An aspartate sits on a loop in the middle of this site, next to a phenylalanine and a valine, with strands on one side and a glutamate-rich helix on the other. The target is an Arm DNA-binding domain-containing protein from Pseudomonadota, and the binder is an antibody Fv.

Target sequence: MNKLNARKVVTIKTPGYHSDGGGLYLQVSPTLSKSWIFKFVRNKKATEIGLGSFVDISLEVAREQASEYRKL

Starting design: VH: QVQLQQSGAELAKPGASVNLSCKASGYPFLLQPMHWVKQRPGQGLEWIGYIIPLIGRASYNQQFKDKATLTADKSSSTAYMQLSRLTYEDSSVYYCARLVFDRRKNIDALDVWGTGTTVTVSS VL: DVLMTQIPLSLPVSLGDQASISCRSSQNPLDNNVNIEREWYLQKPGQSPKLLIYKVSNRASGVPDRFSGSGSGTDFTLKISRVEAEDLGVYYCFQRSYSGKTFGSGTKLEIK

The two are predicted to dock like this:
């Protein structure tokens, strides 16, 4: 868990999913916009949900959201 | 249908506090931030902050950090803003607005606004 | 904090005119422009603001195609190809970024 840090999140420019661990990912789009994704398994099916854009949601807040989702 | 129902007008004295409410319906309240915006009479819009109801975490415009306190009640799908130590400059209309973030629709914006709550600070 | 310069402050028009409203952010392009969201809102007299444009150029649901948004660098623009009576009101640009969220000062679109 906690593989990312605040500096890295701001500076990453490689498109794709970047794991923080525990199902939390930073998604970097081909146009380099950034959003938070939480991946989990429900009913034997891999599922992902968007937690919000990096413009609004910091790493610390995204981790807090992911922690609440893991409890559900 | 997404709706944001705001509480009624408030009249308060300088130095007092008021609580404004914004009841949400028609969408998953816990999952989407609720923003608050101030508008003084005849003036433009000022962003106050937002709350994430799922975790109870708020983020504030620095100018409002000592003025506004944002909370949410998960069971009633209601967001609250407390304004403290009121002055005449706090007399304004206050809006709540939902931020929608939907990856499939490629939307990320304040798409639904409440009707506003007028706060009047008067001696 | 980010400063937003919105011009003009008042825009008198005749019905059927084209209208153009501009915003410029003080935010440095090295502040990772790809992590900035830019939107336009319209507030008609006596009403709450309504979303017009999000992600620089996308029209919100129900917004006529005479509205268009564009942007480059720190500048972004709203254009109305043929102003109608229902378009009158105050237009606000809005920028959301990691470092702050700021409305422009507003542009009042009104009849000459």
């Amino acid at each position: 868990m906690n593989k990312l840090n605040a500096r890295k999140v701001v500076t990453i420019k490689t498109p794709g999913y970047h794991s923080d661990g525990g199902g939390l990912y930073l998604q970097v789009s081909p146009t380099l916009s950034k959003s938070w994704i939480f991946k989990f398994v429900r009913n034997k099916k891999a599922t992902e949900i968007g937690l919000g854009s990096f413009v609004d949601i910091s790493l610390e807040v995204a981790r807090e959201q992911a922690s609440e989702y893991r409890k559900l | 249908q997404v709706q944001l129902q705001q509480s009624g007008a408030e009249l308060a004295k300088p130095g007092a506090s008021v609580n404004l409410s914004c009841k949400a319906s028609g969408y998953p309240f816990l999952l989407q931030p609720m923003h608050w915006v101030k508008q003084r009479p005849g003036q433009g819009l000022e962003w106050i902050g937002y709350i994430i109801p799922l975790i109870g975490r708020a983020s504030y415009n620095q100018q409002f950090k000592d003025k506004a306190t944002l909370t949410a009640d998960k069971s009633s799908s209601t967001a609250y803003m407390q304004l403290s130590r009121l002055t005449y400059e706090d007399s304004s209309v206050y809006y709540c607005a939902r931020l929608v973030f939907d990856r499939r629709k490629n939307i990320d914006a304040l798409d639904v606004w409440g009707t506003g709550t007028t706060v009047t600070v008067s001696s | 904090d980010v400063l937003m310069t919105q011009i003009p402050l008042s825009l008198p028009v005749s019905l059927g005119d084209q209208a153009s409203i501009s915003c410029r952010s003080s935010q440095n392009p090295l502040d990772n422009n790809v992590n900035i969201e830019r939107e336009w809102y319209l507030q008609k007299p006596g009403q709450s603001p309504k979303l017009l444009i999000y992600k620089v150029s996308n029209r919100a649901s129900g917004v006529p195609d005479r509205f268009s948004g564009s942007g480059s660098g720190t500048d972004f623009t709203l254009k109305i190809s043929r102003v109608e009576a229902e378009d009158l009101g105050v237009y606000y640009c809005f920028q959301r970024s990691y470092s702050g969220k700021t409305f422009g000062s507003g542009t009042k679109l009104e009849i000459k």

All structures and binding effects here are computed predictions, not measurements. Numbering is sequential along each chain, which makes that aspartate target D56. Each variant is built on the best design so far, called the reference, and compared with it.

## Variant 1

Heavy-chain Y50F is expected to enhance affinity and becomes the reference. The tyrosine hydrogen-bonds to the backbone of target D56, whereas phenylalanine simply rests against that residue. Perhaps the bond does not repay the cost of burying a hydroxyl.

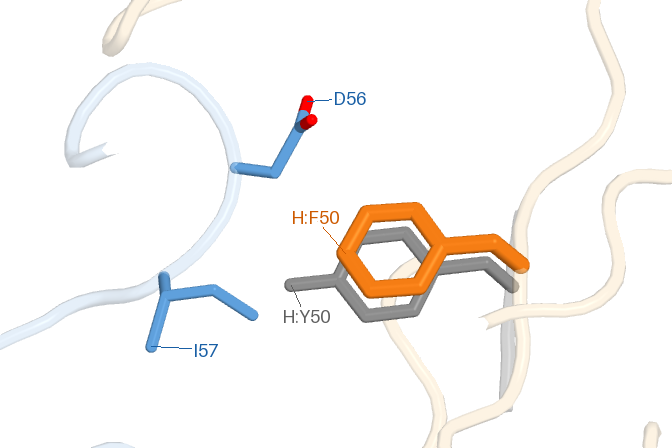
Heavy-chain Y50F beside target D56 and I57, with the old side chain gray, the new one orange and target residues blue. Only one of the repeated predictions is pictured each time, with dashes for its possible hydrogen bonds; a bond that most other predictions lack is treated as absent in the text.

## Variant 2

Heavy-chain L31I+L54V+I55L is less likely to bind, by the model. Position 31 loosens its hold on target Y69, and the shorter V54 keeps target E68 but loses Q65 and Y69. Position 55 retains its partners, so poorer coverage of target Y69 is a plausible cause.

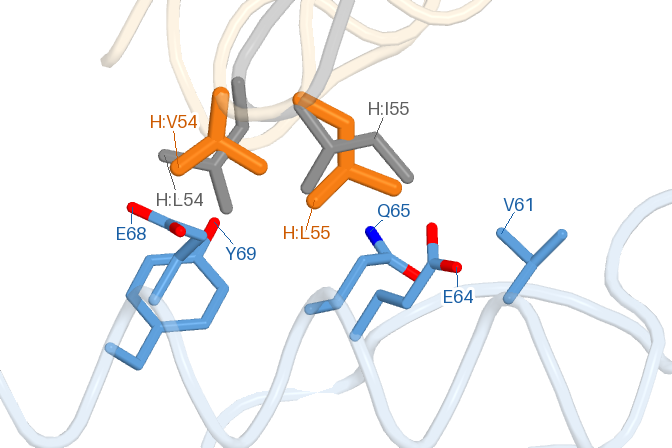
Heavy-chain I55L+L54V with target V61, E64, Q65, E68 and Y69.

## Variant 3

Heavy-chain L54V+R103S with light-chain R96Y is expected to reduce affinity. Serine keeps a hydrogen bond to target Q27 but gives up Y17, I37 and the E48 salt bridge. Tyrosine touches target D56 without pairing its charge, and valine loses target E68. The missing charge pairs may outweigh a few contacts gained elsewhere.

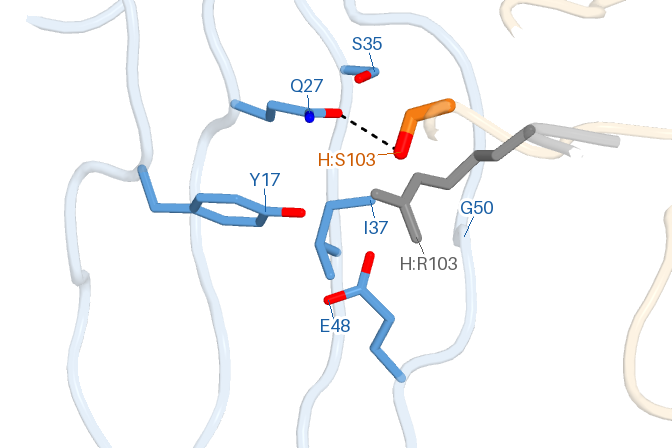
Heavy-chain R103S with target Y17, Q27, I37 and E48.

## Variant 4

By the model, heavy-chain L31I+F101W+D108Q makes binding less likely. Heavy-chain F101 lies over target S35, G50, G52 and S53, small residues that leave room for a flat ring. Tryptophan shifts toward target L51 and I57, suggesting a poorer fit. Glutamine removes a negative charge near target D56 but makes little contact.

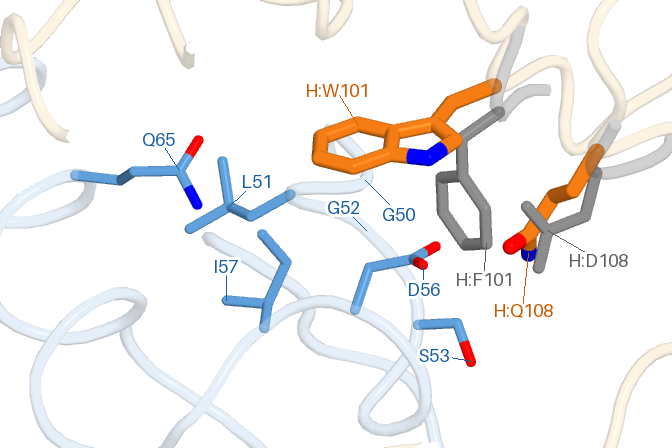
Heavy-chain F101W+D108Q with target G50, L51, G52, S53, D56 and I57.

## Variant 5

Heavy-chain L54R leaves expected affinity about the same and is not kept. Arginine adds a hydrogen bond to target Y69 but loses Q65, while heavy-chain L31 slips off target Y69. The gain and losses seem to cancel.

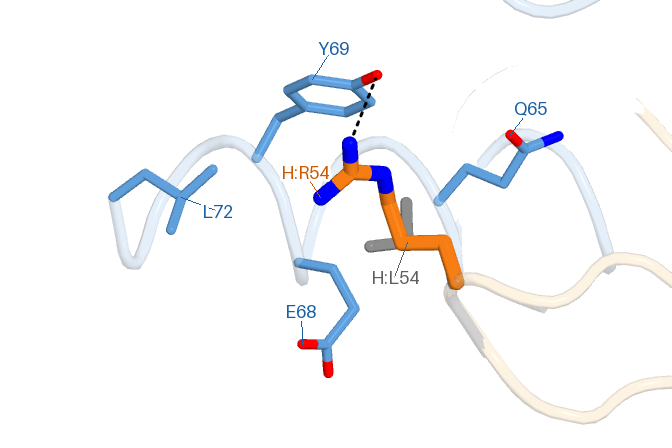
Heavy-chain L54R with target Q65, E68, Y69 and L72.

## Variant 6

Heavy-chain L31M with light-chain I36V+Y98P is more likely to bind, by the model, and all three mutations carry forward. Proline meets both target F54 and V55, where tyrosine leaned on F54 alone. Methionine keeps target Y69, and position 36 still only grazes target V55. A compact nonpolar ring may suit this loop, though its effect is not isolated.

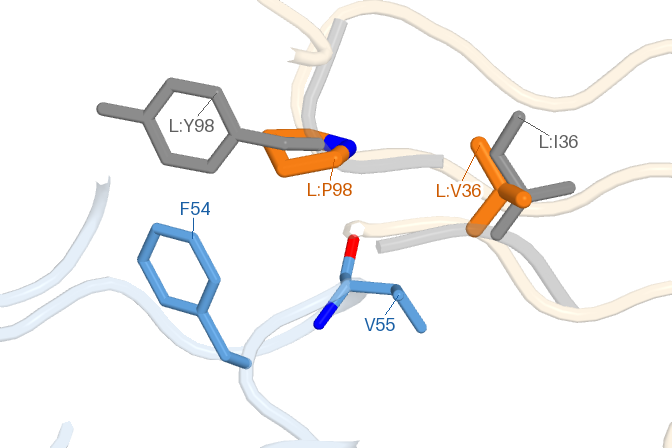
Light-chain Y98P+I36V with target F54 and V55.

## Variant 7

Heavy-chain R57P plus light-chain N35V+S97F is expected to lower affinity. Proline abandons target V61 and the salt bridges to E60 and E64. Valine swaps a hydrogen bond to target K34 for nonpolar contact, and phenylalanine hardly reaches the target. The lost polar interactions are the likely cost.

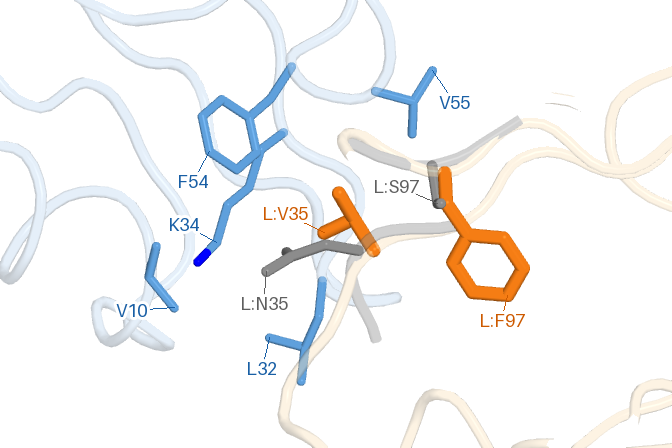
Light-chain N35V+S97F with target K34, F54 and V55.

## Variant 8

Heavy-chain I55R+F101H+R103Y with light-chain S97L is about as likely to bind as the reference, by the model, and is set aside. Arginine pairs with target E64 and E68 but approaches the positive K71. Histidine hydrogen-bonds to target S35, while tyrosine replaces the salt bridge to target E48 with a hydrogen bond. These trades may offset each other.

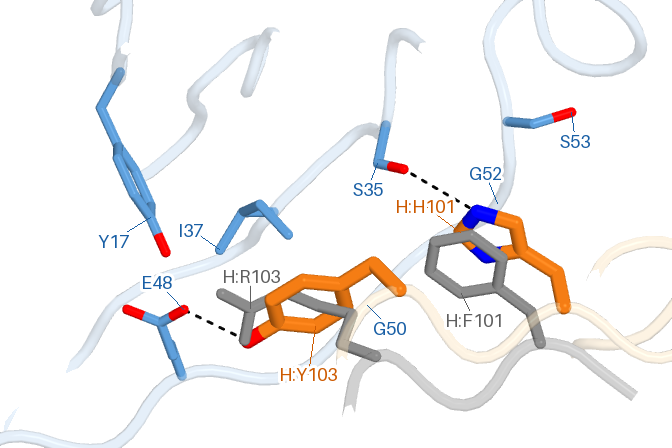
Heavy-chain R103Y+F101H with target S35, I37, E48, G50, G52 and S53.

## Variant 9

Heavy-chain I55Y+L99R with light-chain R96N+S97M is expected to reduce affinity sharply. A salt bridge to target D56 passes from light-chain 96 to heavy-chain 99, and light-chain K101 stops packing against that aspartate. Tyrosine gains target V61 but loses E68. Where the positive charge sits may matter, although the four mutations cannot be separated.

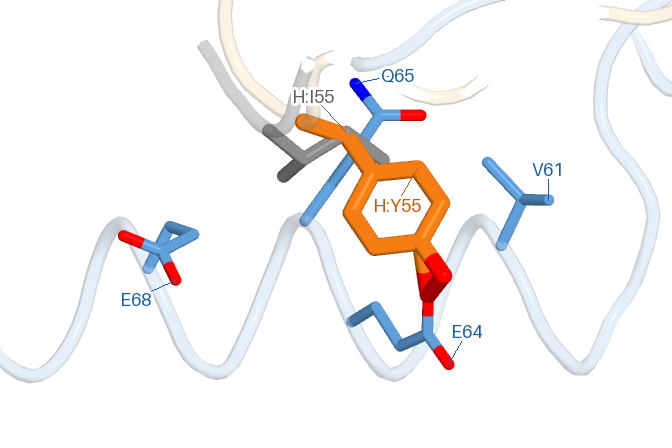
Heavy-chain I55Y with target V61, E64, Q65 and E68.

## Variant 10

Heavy-chain L99F brings no clear change in expected affinity, so the reference stands. Either side chain only brushes target D56. Nearby, heavy-chain F50 shifts from target D56 to I57, and light-chain K101 loses its hydrogen bond to the target V55 backbone.

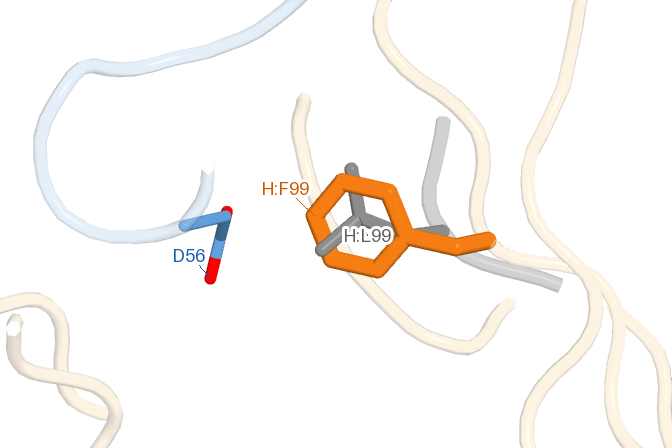
Heavy-chain L99F beside target D56.

## Variant 11

With light-chain N32G, binding is about equally likely by the model, and the mutation is dropped. Asparagine only skims target V10 and K13, so there is probably little to lose when glycine lets go.

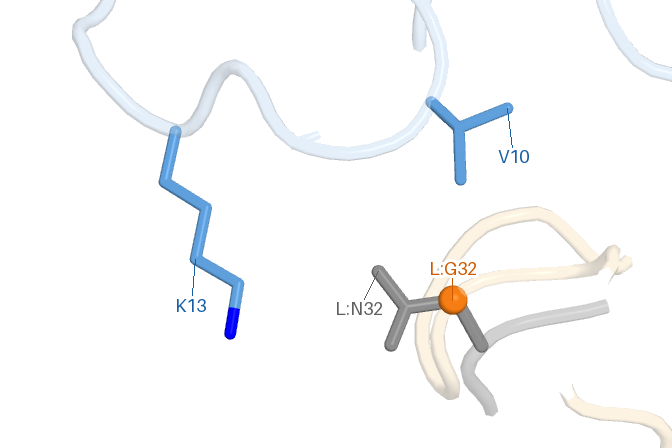
Light-chain N32G with target V10 and K13.

## Variant 12

Heavy-chain L99N is expected to leave affinity roughly unchanged and is not adopted here. Asparagine scarcely meets target D56, like leucine and phenylalanine before it. This position appears tolerant of uncharged side chains.

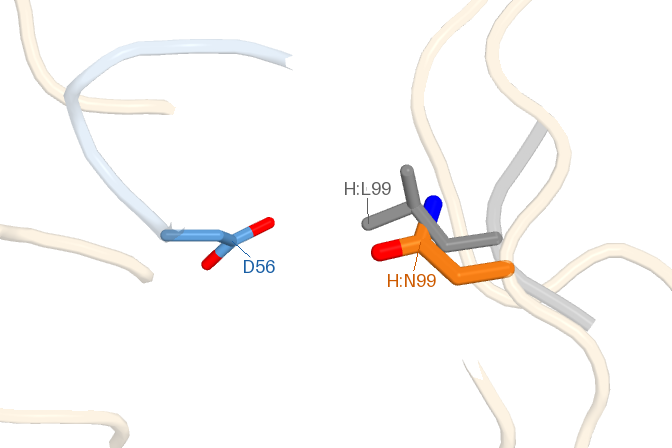
Heavy-chain L99N beside target D56.

## Variant 13

Heavy-chain F50K+L54P+R57P is less likely to bind, by the model. The antibody takes a different pose, with lysine leaving target D56 to pair with E60 and E64, formerly the partners of heavy-chain R57. Position 54 loses the helix altogether. The new salt bridges apparently do not make up for the original arrangement.

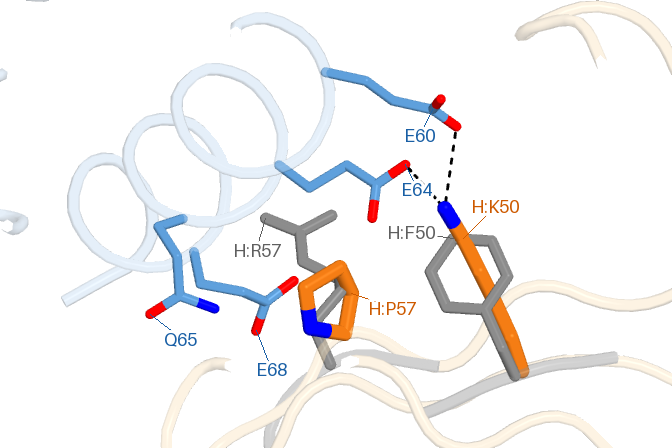
Heavy-chain R57P+F50K with target E60, E64, Q65 and E68, the old binder overlaid on the new pose.

## Variant 14

Heavy-chain I52L+L99N+R103P+D108N is expected to enhance affinity and becomes the reference. Heavy-chain D108 places a negative charge beside target D56, whereas the similarly sized asparagine hydrogen-bonds to it. Proline fits against target I37 and G50, giving up arginine's polar contacts, and leucine keeps target I57. Light-chain E37 also gains a hydrogen bond to target S53. Relief of repulsion is an appealing explanation, but only L99N has been tested alone, and it is neutral.

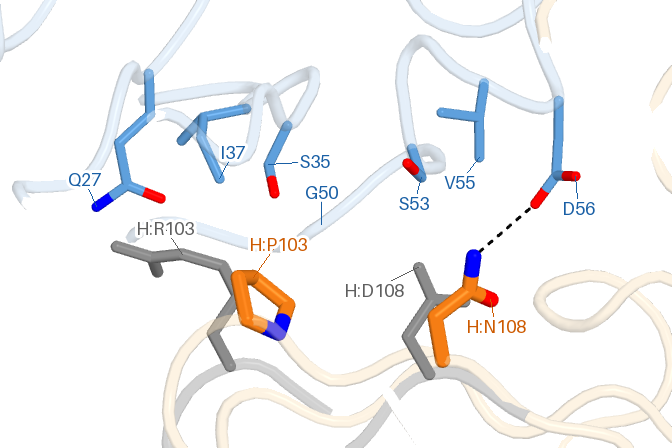
Heavy-chain R103P+D108N with target Q27, I37, G50, S53 and D56.

## Variant 15

Heavy-chain I55L+R57W with light-chain E37W lowers the modelled likelihood of binding. The heavy-chain tryptophan keeps target V61 but cannot form the salt bridge to E64, and the light-chain one loses the hydrogen bond to target S53. Leucine drops target E68. Bulk seems a poor substitute for these polar contacts.

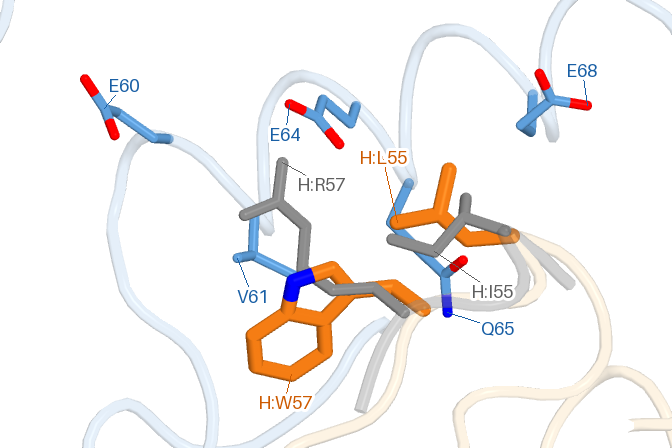
Heavy-chain I55L+R57W with target V61, E64, Q65 and E68.

## Variant 16

Heavy-chain L52Y+R57K plus light-chain N35Q is expected to reduce affinity. Lysine preserves the salt bridge to target E64 but loses V61, and tyrosine moves from target I57 to Q65. Glutamine, just one methylene longer than asparagine, loses hydrogen bonds to target K34 and the V10 backbone, along with contact to F54. Side-chain geometry probably matters even when the chemistry is conserved.

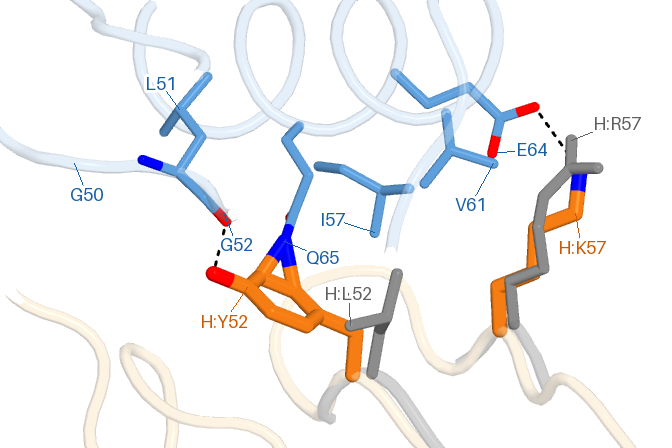
Heavy-chain L52Y+R57K with target I57, V61, E64 and Q65.

## Variant 17

Heavy-chain I55D+F101Y with light-chain D31M+V34A is far less likely to bind, by the model. The new aspartate sits close to target E64 on an already acidic helix, making repulsion the leading suspect. Tyrosine adds hydrogen bonds to target S35 and the G52 backbone, though burying its hydroxyl could carry a cost. Both light-chain positions make little or no contact.

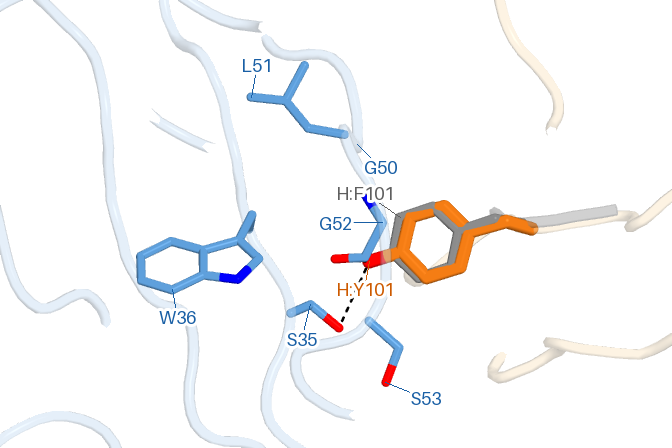
Heavy-chain F101Y with target S35, G50, L51, G52 and S53.

## Variant 18

Heavy-chain F50Y+N99L+N108S with light-chain V36I is expected to weaken affinity. Serine loses the hydrogen bond to target D56, while tyrosine regains its bond to that residue's backbone. Positions 99 and 36 stay marginal. This agrees with the earlier preference for phenylalanine at heavy-chain 50, though serine may share the blame.

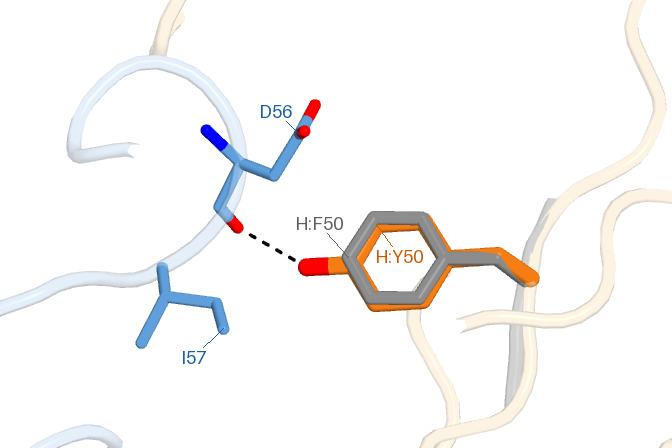
Heavy-chain F50Y with target D56 and I57.

## What the predictions favor

Variant 14 is the overall best and, by the model, far more likely to bind than the start. It carries heavy-chain L31M+Y50F+I52L+L99N+R103P+D108N and light-chain I36V+Y98P.

Final design: VH: QVQLQQSGAELAKPGASVNLSCKASGYPFLMQPMHWVKQRPGQGLEWIGFILPLIGRASYNQQFKDKATLTADKSSSTAYMQLSRLTYEDSSVYYCARNVFDPRKNINALDVWGTGTTVTVSS VL: DVLMTQIPLSLPVSLGDQASISCRSSQNPLDNNVNVEREWYLQKPGQSPKLLIYKVSNRASGVPDRFSGSGSGTDFTLKISRVEAEDLGVYYCFQRSPSGKTFGSGTKLEIK

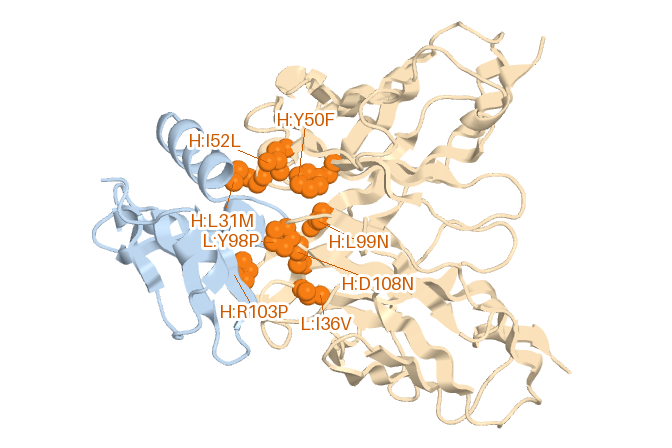
The final complex, with the target pale blue, the binder pale orange and side chains that differ from the start as orange spheres.

Around target D56, the predictions favor positive charges at light-chain 96 and 101, a neutral amide at heavy-chain 108 and phenylalanine at heavy-chain 50, the only gain shown by a single mutation. Along target S53 to V55, light-chain P98 supplies compact packing, with light-chain N35 and E37 adding hydrogen bonds nearby.

On the target's strands, they favor a flat ring at heavy-chain 101 and accept proline at 103. On the helix, they favor aliphatic side chains at heavy-chain 31, 54 and 55, with heavy-chain R57 covering target V61 and pairing with E64.

The warnings come from combined mutations and are less certain: avoid acidic side chains facing target D56 or E64, tryptophan at heavy-chain 101, and replacements for heavy-chain R57 or light-chain N35 and R96.